# Designing a minibinder for an Fe/B12 periplasmic-binding protein

The target is a bacterial Fe/B12 periplasmic-binding domain-containing protein.

Target sequence: MNIVSLCPSNTELLAYLGRLDDVIAVDQSSDWPPEVKRLPNVGPDLRIDIDQVEALKPDLVVASLSVPGMERNVEELARRRLPHLVLAPNTLDDIASDLLTLGEAIGETQKAADLVRRYREFLAEYRERAAAAEPVRLYWEWWPRPIFTPGGGNWLSELSELAGGRNVFADCPQASIQTEWDEVVARNPAHILLVWVGVQTKKMRPSAVTQRPKANETDAVRNGRIHLLEEALYCRPSPRLLVGLKKLAPLLHPSLFPPADDSDPLLGR

Starting binder: MEIPFNDFSITGTIIYFLAAFLASKNKLSDSEFREVIEKLANLPEDDLYEILEEALDDDDDDDDLYEYIMGAIE

Co-folded model of the target and the binder:
């Protein structure tokens, strides 16, 4: 089977389903597992080379609509009658549904069902542990200029609850919110979580927040709770979010959750 | 300082953030916003890196960044 993946989260789903050997090309940004970097790339997510995709004669293209502008790719796949699936998850349950949908399409129905069972069991364990916590107010920052942050419609609001926290923008129904620093200050986060898209953790500094107007009016800044996190573990709608959860939960509540490690609960490594 | 975009997730998300910055400084119609997205998406990778370094630089004011991006996509 010849599979082309058009975004990093779709590539990660194929890895969990054990079908990377069938993947013949990926988008420019796919980087996990690391062996996918040696595959041909079909360009950046907004400029997928559909002529190249067609020339590869794929049995399935796994496409995305997670970013405005990706509609062009889907429209071209349809116009050229290339077999494709479109995945557009917003929630942790959507990721489970995507595993099942993709698993069925590639002949891995049983493996997908087993993965989803284990995924849901892991989430249920963390939900039970989190029930003992007083939720802490969390602010997630995807970008500083202008500020972009997840709302209640994004999986990070659910991940926050599972870690014993609460997204300060959980009351907003959108998946993504553009806002101002004054609004963040007014919501007074207890922890600030920097996950700037495309920026390595070591390139971010707490001073980027502490130097902002009124920053010392937040509990997070007063108590030195500005965390520099790996965006790849939080900003991709794939089971890798469980690795992110394993790191976040003990950061917020070290007495309620196991110590952080890098092991993947679905892959055993 | 170098920001490695090619190792991370969604380039289109970053391009969207840059377009949102431009829109925050001058109102854009829906068609103008899409045109900005298209122009940013067509930039060479090195030019996009340079813009992102400027966007994350604390010392640049918004007017300078705005003119920088507009110059790059003209």
């Amino acid at each position: 089977m010849n599979i082309v993946s058009l975004c990093p989260s779709n590539t990660e789903l194929l890895a969990y389903l054990g079908r990377l050997d069938d993947v013949i090309a990926v988008d420019q940004s796919s980087d996990w597992p690391p062996e996918v970097k040696r595959l041909p790339n079909v360009g950046p997510d907004l400029r997928i080379d559909i002529d190249q995709v067609e020339a590869l004669k794929p049995d399935l293209v796994v496409a995305s609509l997670s970013v405005p502008g990706m509609e062009r790719n889907v429209e071209e796949l349809a116009r050229r009658r290339l077999p494709h699936l479109v995945l557009a998850p917003n929630t942790l349950d959507d990721i489970a549904s995507d595993l099942l949908t993709l698993g069925e399409a590639i002949g891995e129905t049983q493996k997908a069902a087993d993965l989803v069972r284990r995924y849901r069991e892991f989430l249920a364990e963390y939900r039970e542990r989190a029930a003992a916590a007083e939720p802490v107010r969390l602010y997630w920052e995807w970008w500083p200029r202008p500020i972009f942050t997840p709302g209640g419609g994004n999986w990070l609001s659910e991940l926050s609850e599972l870690a014993g926290g609460r997204n300060v923008f959980a009351d907003c129904p959108q998946a993504s919110i553009q806002t101002e620093w004054d609004e963040v200050v007014a919501r007074n986060p207890a922890h600030i979580l920097l996950v700037w898209v495309g920026v390595q953790t070591k390139k971010m500094r707490p001073s980027a927040v502490t130097q902002r107007p009124k920053a010392n009016e937040t509990d997070a800044v007063r108590n030195g709770r500005i965390h520099l996190l790996e965006e790849a573990l939080y900003c991709r709608p794939s089971p890798r979010l469980l690795v992110g959860l394993k790191k976040l939960a003990p950061l917020l509540h070290p007495s309620l959750f196991p110590p952080a490690d890098d092991s993947d609960p679905l892959l055993g490594r | 300082m170098e920001i490695p975009f090619n190792d991370f997730s969604i380039t289109g998300t970053i391009i969207y953030f840059l377009a949102a910055f431009l829109a925050s400084k001058n109102k854009l119609s829906d068609s103008e916003f899409r045109e900005v997205i298209e122009k940013l998406a067509n930039l060479p990778e090195d030019d996009l890196y340079e813009i992102l370094e400027e966007a994350l630089d604390d010392d640049d004011d918004d007017d300078d960044l705005y003119e920088y991006i507009m110059g790059a996509i003209e």

Every structure and outcome here is predicted by computation, and none is measured in a laboratory.

## The binder's helices and N-terminal loop

Step 1. What does tyrosine in place of Ala20 do in the binder's first helix?

Result: It is predicted to be harmless, and the starting design remains the running best. Both side chains rest on the target's Phe148, so the ring appears to fit without adding much.

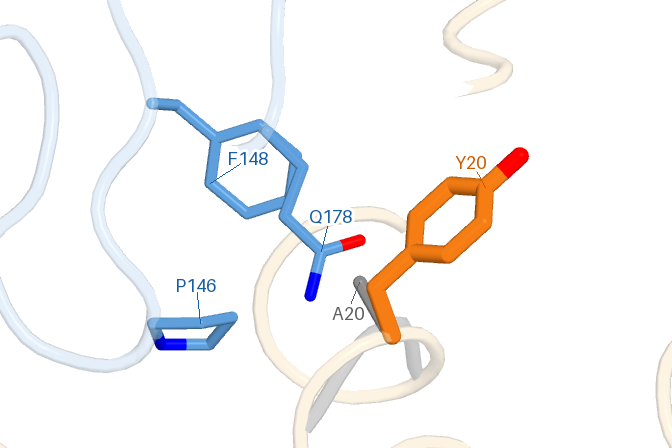
Tyrosine (orange) in place of Ala20 (gray), with the target's Pro146, Phe148 and Gln178 in blue. Throughout, dashed lines are the polar contacts of just the one model drawn; some don't hold up in repeat predictions, and the text doesn't count them.

Step 2. How does threonine in place of Asn6 fare in the binder's N-terminal loop?

Result: The design ranks about the same, so Asn6 stays. Asparagine only grazes the target's Gln28, while threonine meets its Asn90 and makes a backbone hydrogen bond with its Ser66. The new contacts bring no evident advantage.

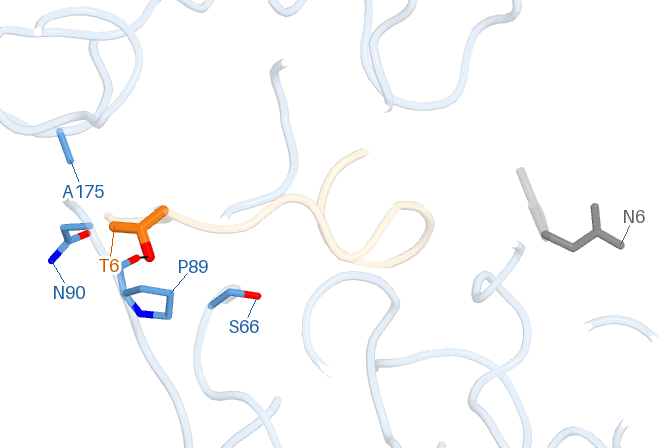
Threonine in place of Asn6, with the old binder overlaid, near the target's Ser66 and Asn90.

Step 3. What about valine in place of Phe17 in the first helix, with aspartate in place of Glu38 in the second?

Result: The pair is predicted to be very harmful and is dropped. Phe17 lies against the target's Trp142, Trp143, Phe148 and Val197, whereas the smaller valine reaches only Trp143 and Phe148. Asp38 loses glutamate's salt bridges to the target's Arg47 and Arg72. Either loss could matter.

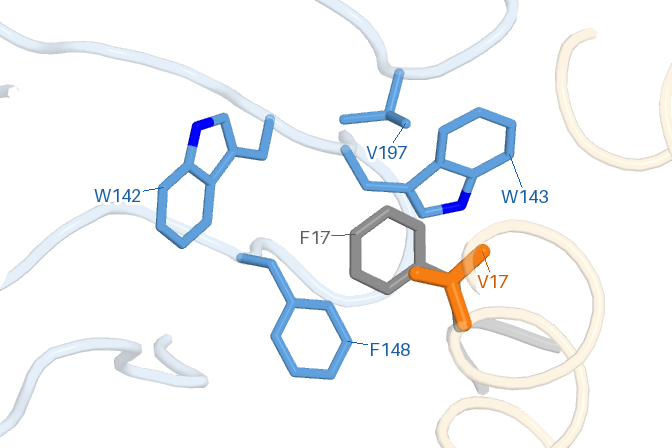
Valine in place of Phe17, among the target's Trp142, Trp143, Phe148 and Val197.

Step 4. What happens with lysine in place of Gly12, early in the first helix?

Result: The design ranks far lower, and glycine stays. Its backbone hydrogen bond to the target's Asp45 gives way to lysine pressing against Asp45, Leu46 and Val67. The binder's Glu38 also loses hold of the target's Arg47, suggesting that added bulk pushes the surfaces out of alignment.

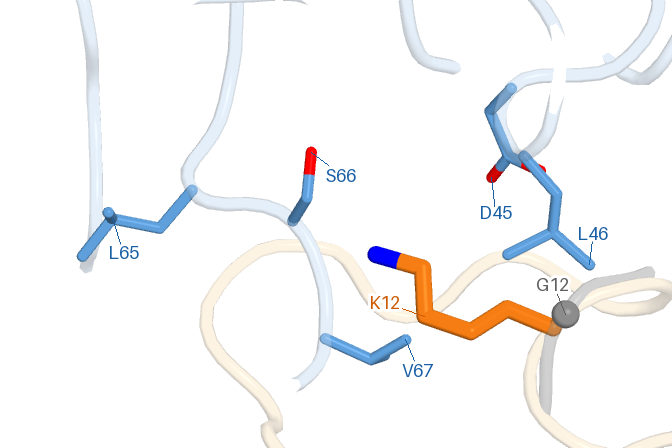
Lysine in place of Gly12, beside the target's Asp45, Leu46 and Val67.

Step 5. What comes of lysine in place of Ser24 in the first helix, plus serine in place of Asp61 in the loop before the fourth?

Result: Together they are predicted to stabilize the complex, and this design becomes the running best. Ser24 hardly reaches the target's Gln178, while the longer, positive lysine forms a salt bridge with its Glu180. Binder position 61 keeps its backbone hydrogen bond to the target's Arg145. The bridge is a plausible cause, but neither replacement is tested alone.

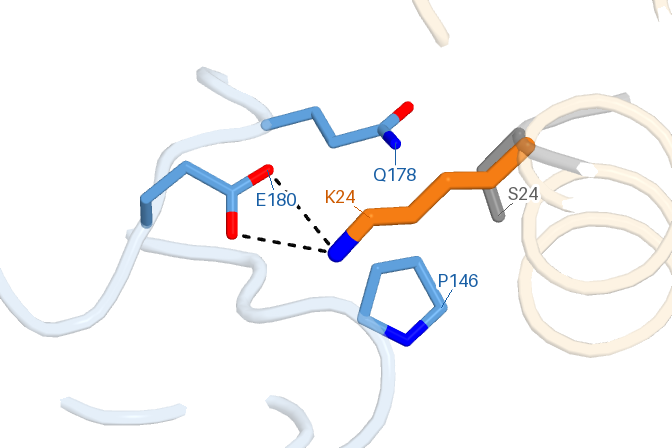
Lysine in place of Ser24, near the target's Gln178 and Glu180.

## Around the entry to the first helix

Step 6. How does serine in place of Phe8 affect the N-terminal loop?

Result: It is predicted to be harmless but is not kept. Phenylalanine touches the target's Cys235 and shares a backbone hydrogen bond with it, while serine merely brushes that area. The ring seems dispensable in this arrangement of the loop.

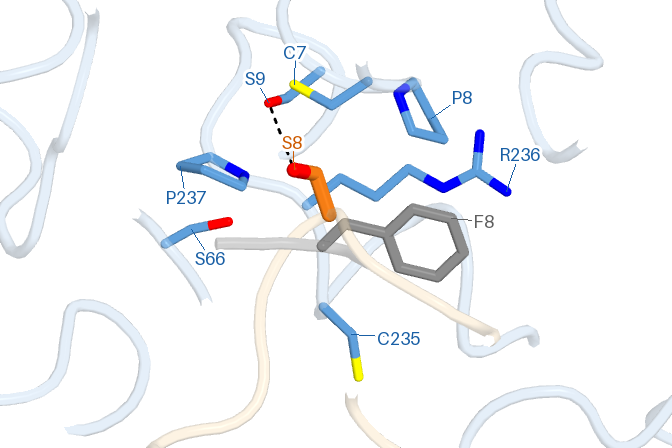
Serine in place of Phe8, near the target's Cys235, Arg236 and Pro237.

Step 7. And aspartate in place of Phe8, with aspartate in place of Ala55 in the third helix?

Result: This design is less likely to bind, by the model, and is set aside. Asp8 trades the target's Cys235 for hydrogen bonds to its Ser9, and Asp55 adds a salt bridge to its Arg145. However, the binder's Asn6 and Asp7 lose hydrogen bonds to the target's Asn90 and Ser9, respectively, which may outweigh those gains.

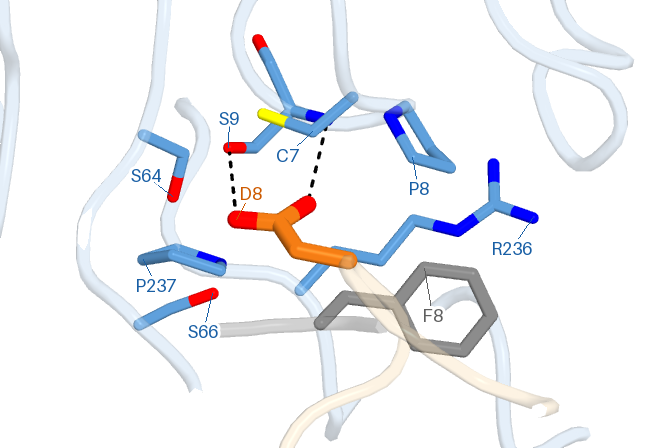
Aspartate in place of Phe8, beside the target's Cys7, Pro8, Ser9 and Pro237.

Step 8. What do aspartate in place of Ile10 and asparagine in place of Gly12 do in the first helix?

Result: They are predicted to destabilize the complex greatly, and neither is kept. Asp10 retains isoleucine's contact with the target's Gly198 but brings negative charge near its Glu231. Asn12, like lysine earlier, loses the backbone bond to the target's Asp45, although it gains a hydrogen bond to Leu46. Repulsion, crowding or both may be responsible.

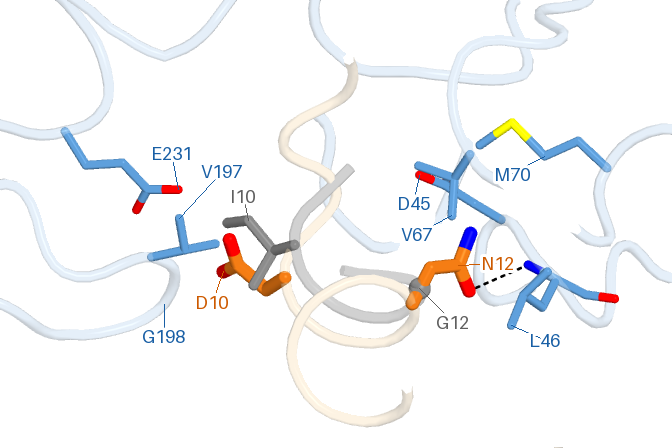
Aspartate in place of Ile10 and asparagine in place of Gly12, with the target's Asp45, Leu46, Gly198 and Glu231.

Step 9. What follows from proline in place of Asp7 in the N-terminal loop?

Result: The design ranks higher and becomes the running best. Aspartate's hydrogen bonds to the target's Ser9 and Ser66 give way to proline resting on its Trp142. The binder's Phe8 leaves the target's Cys235, while Phe5 gains the target's Phe148 and Ser176, and Asn6 pairs backbones with its Ser66. Proline restricts the backbone and may favor this rearranged loop.

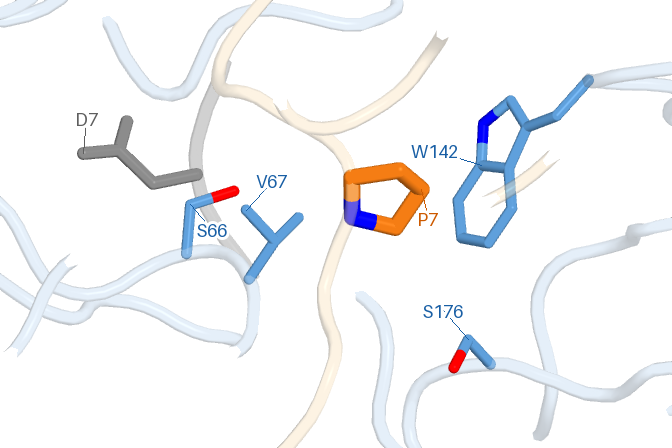
Proline in place of Asp7, with the old binder overlaid, near the target's Ser66 and Trp142.

## The target's arginines and the surface around its Ser66

Step 10. What does aspartate in place of Glu38 do alone?

Result: It is predicted to be harmless, and Glu38 stays. Here the shorter acid keeps the salt bridges to the target's Arg47 and Arg72. That points to losing Phe17 as the likelier problem in step 3, though the binder has since changed.

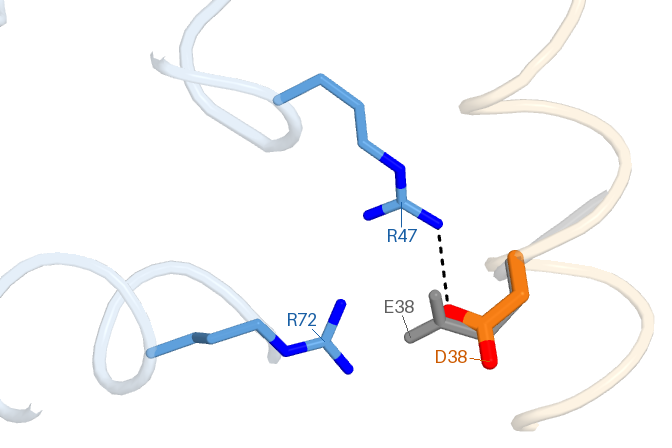
Aspartate in place of Glu38, facing the target's Arg47 and Arg72.

Step 11. How about glutamate in place of Phe8, with methionine in place of Leu65 in the fourth helix?

Result: The pair ranks lower and is discarded. Phe8 now nestles against target residues including Pro89 and Trp155. Glutamate gives these up and forms hydrogen bonds to the target's Ser9 and Ser66. Methionine touches the target's Arg145 as leucine does, so the loop replacement is the likelier cause, though it is not isolated.

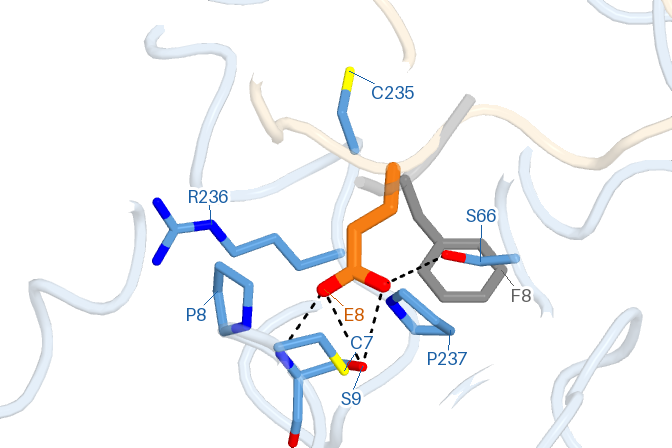
Glutamate in place of Phe8, near the target's Ser9, Ser66 and Pro237.

Step 12. What is the effect of glutamate in place of Asn6?

Result: It is predicted to be harmful, so asparagine remains. Asn6 now forms hydrogen bonds with the target's Pro89 backbone, Asn90 and Asn154, and leans on its Trp155. Glutamate keeps the backbone pairing with the target's Ser66 but loses that network, perhaps because it is longer and lacks the amide's hydrogen bond donor.

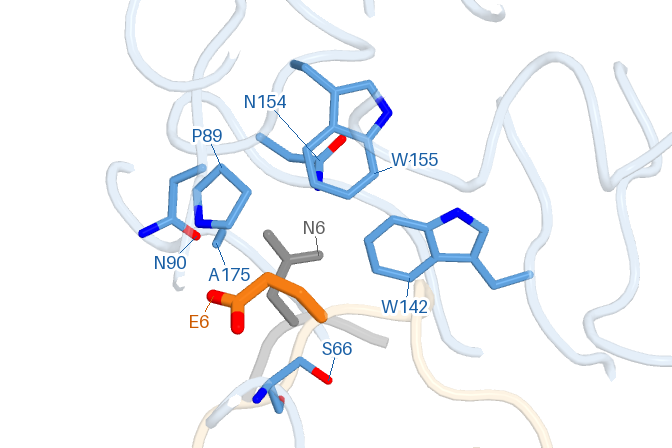
Glutamate in place of Asn6, among the target's Pro89, Asn90, Asn154 and Trp155.

Step 13. What changes with valine in place of Ile3 near the N-terminus and glutamate in place of Asn42 in the second helix?

Result: The design ranks about level, and neither is adopted. Isoleucine scarcely meets the target, whereas valine reaches its Phe148, Ser176 and Gln178. Glu42 turns a hydrogen bond with the target's Arg47 into a salt bridge. The contacts do not explain why nothing is gained.

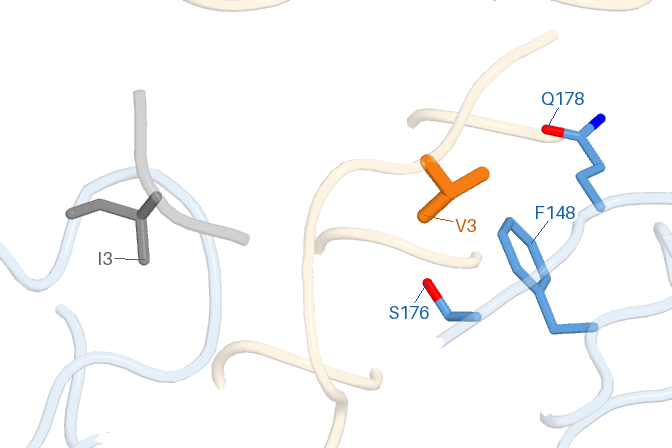
Valine in place of Ile3, with the old binder overlaid, near the target's Phe148, Ser176 and Gln178.

Step 14. What if aspartate in place of Glu38 accompanies threonine in place of Ser61?

Result: The design is about as likely to bind, by the model, and the running best stands. Asp38 preserves the bridges to the target's Arg47 and Arg72. Thr61 still bonds to the target's Arg145 through its backbone, which may explain the tolerance.

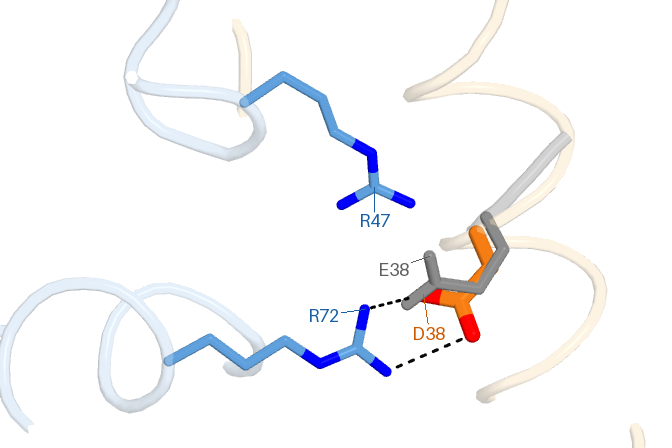
Aspartate in place of Glu38, alongside the target's Arg47 and Arg72.

## The whole interface

The overall best comes from step 9. It carries Pro7, Lys24 and Ser61 and ranks far higher than the start.

Final binder: MEIPFNPFSITGTIIYFLAAFLAKKNKLSDSEFREVIEKLANLPEDDLYEILEEALDDDDSDDDLYEYIMGAIE

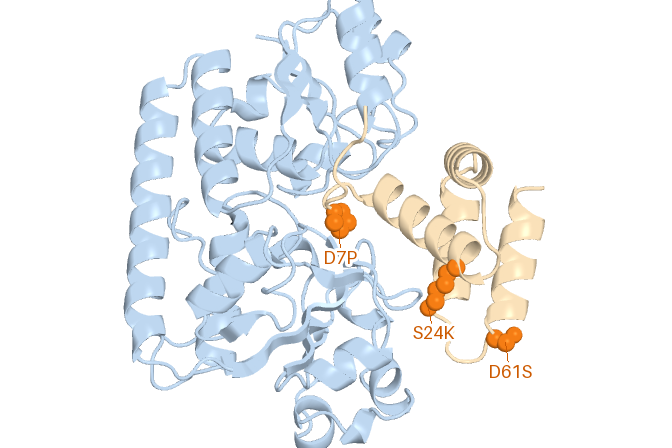
The final complex, with the target pale blue, the binder pale orange and side chains that differ from the start as orange spheres.

In the binder's N-terminal loop, the predictions favor proline at 7, flanked by a hydrogen-bonding asparagine at 6 and probably an aromatic ring at 8. In the first helix, they favor glycine at 12 and, judging from paired replacements, a large aromatic at 17 and a positive side chain at 24.

Either acid at binder position 38 can engage the target's Arg47 and Arg72. The target's Arg145 is held by backbone hydrogen bonds and the binder's Asp62, while the binder's Leu52 and Leu56 cover the target's Trp143, although these three side chains are never varied.

The predictions argue against bulk at binder position 12 and glutamate at 6, and more tentatively against acids at 8 or 10.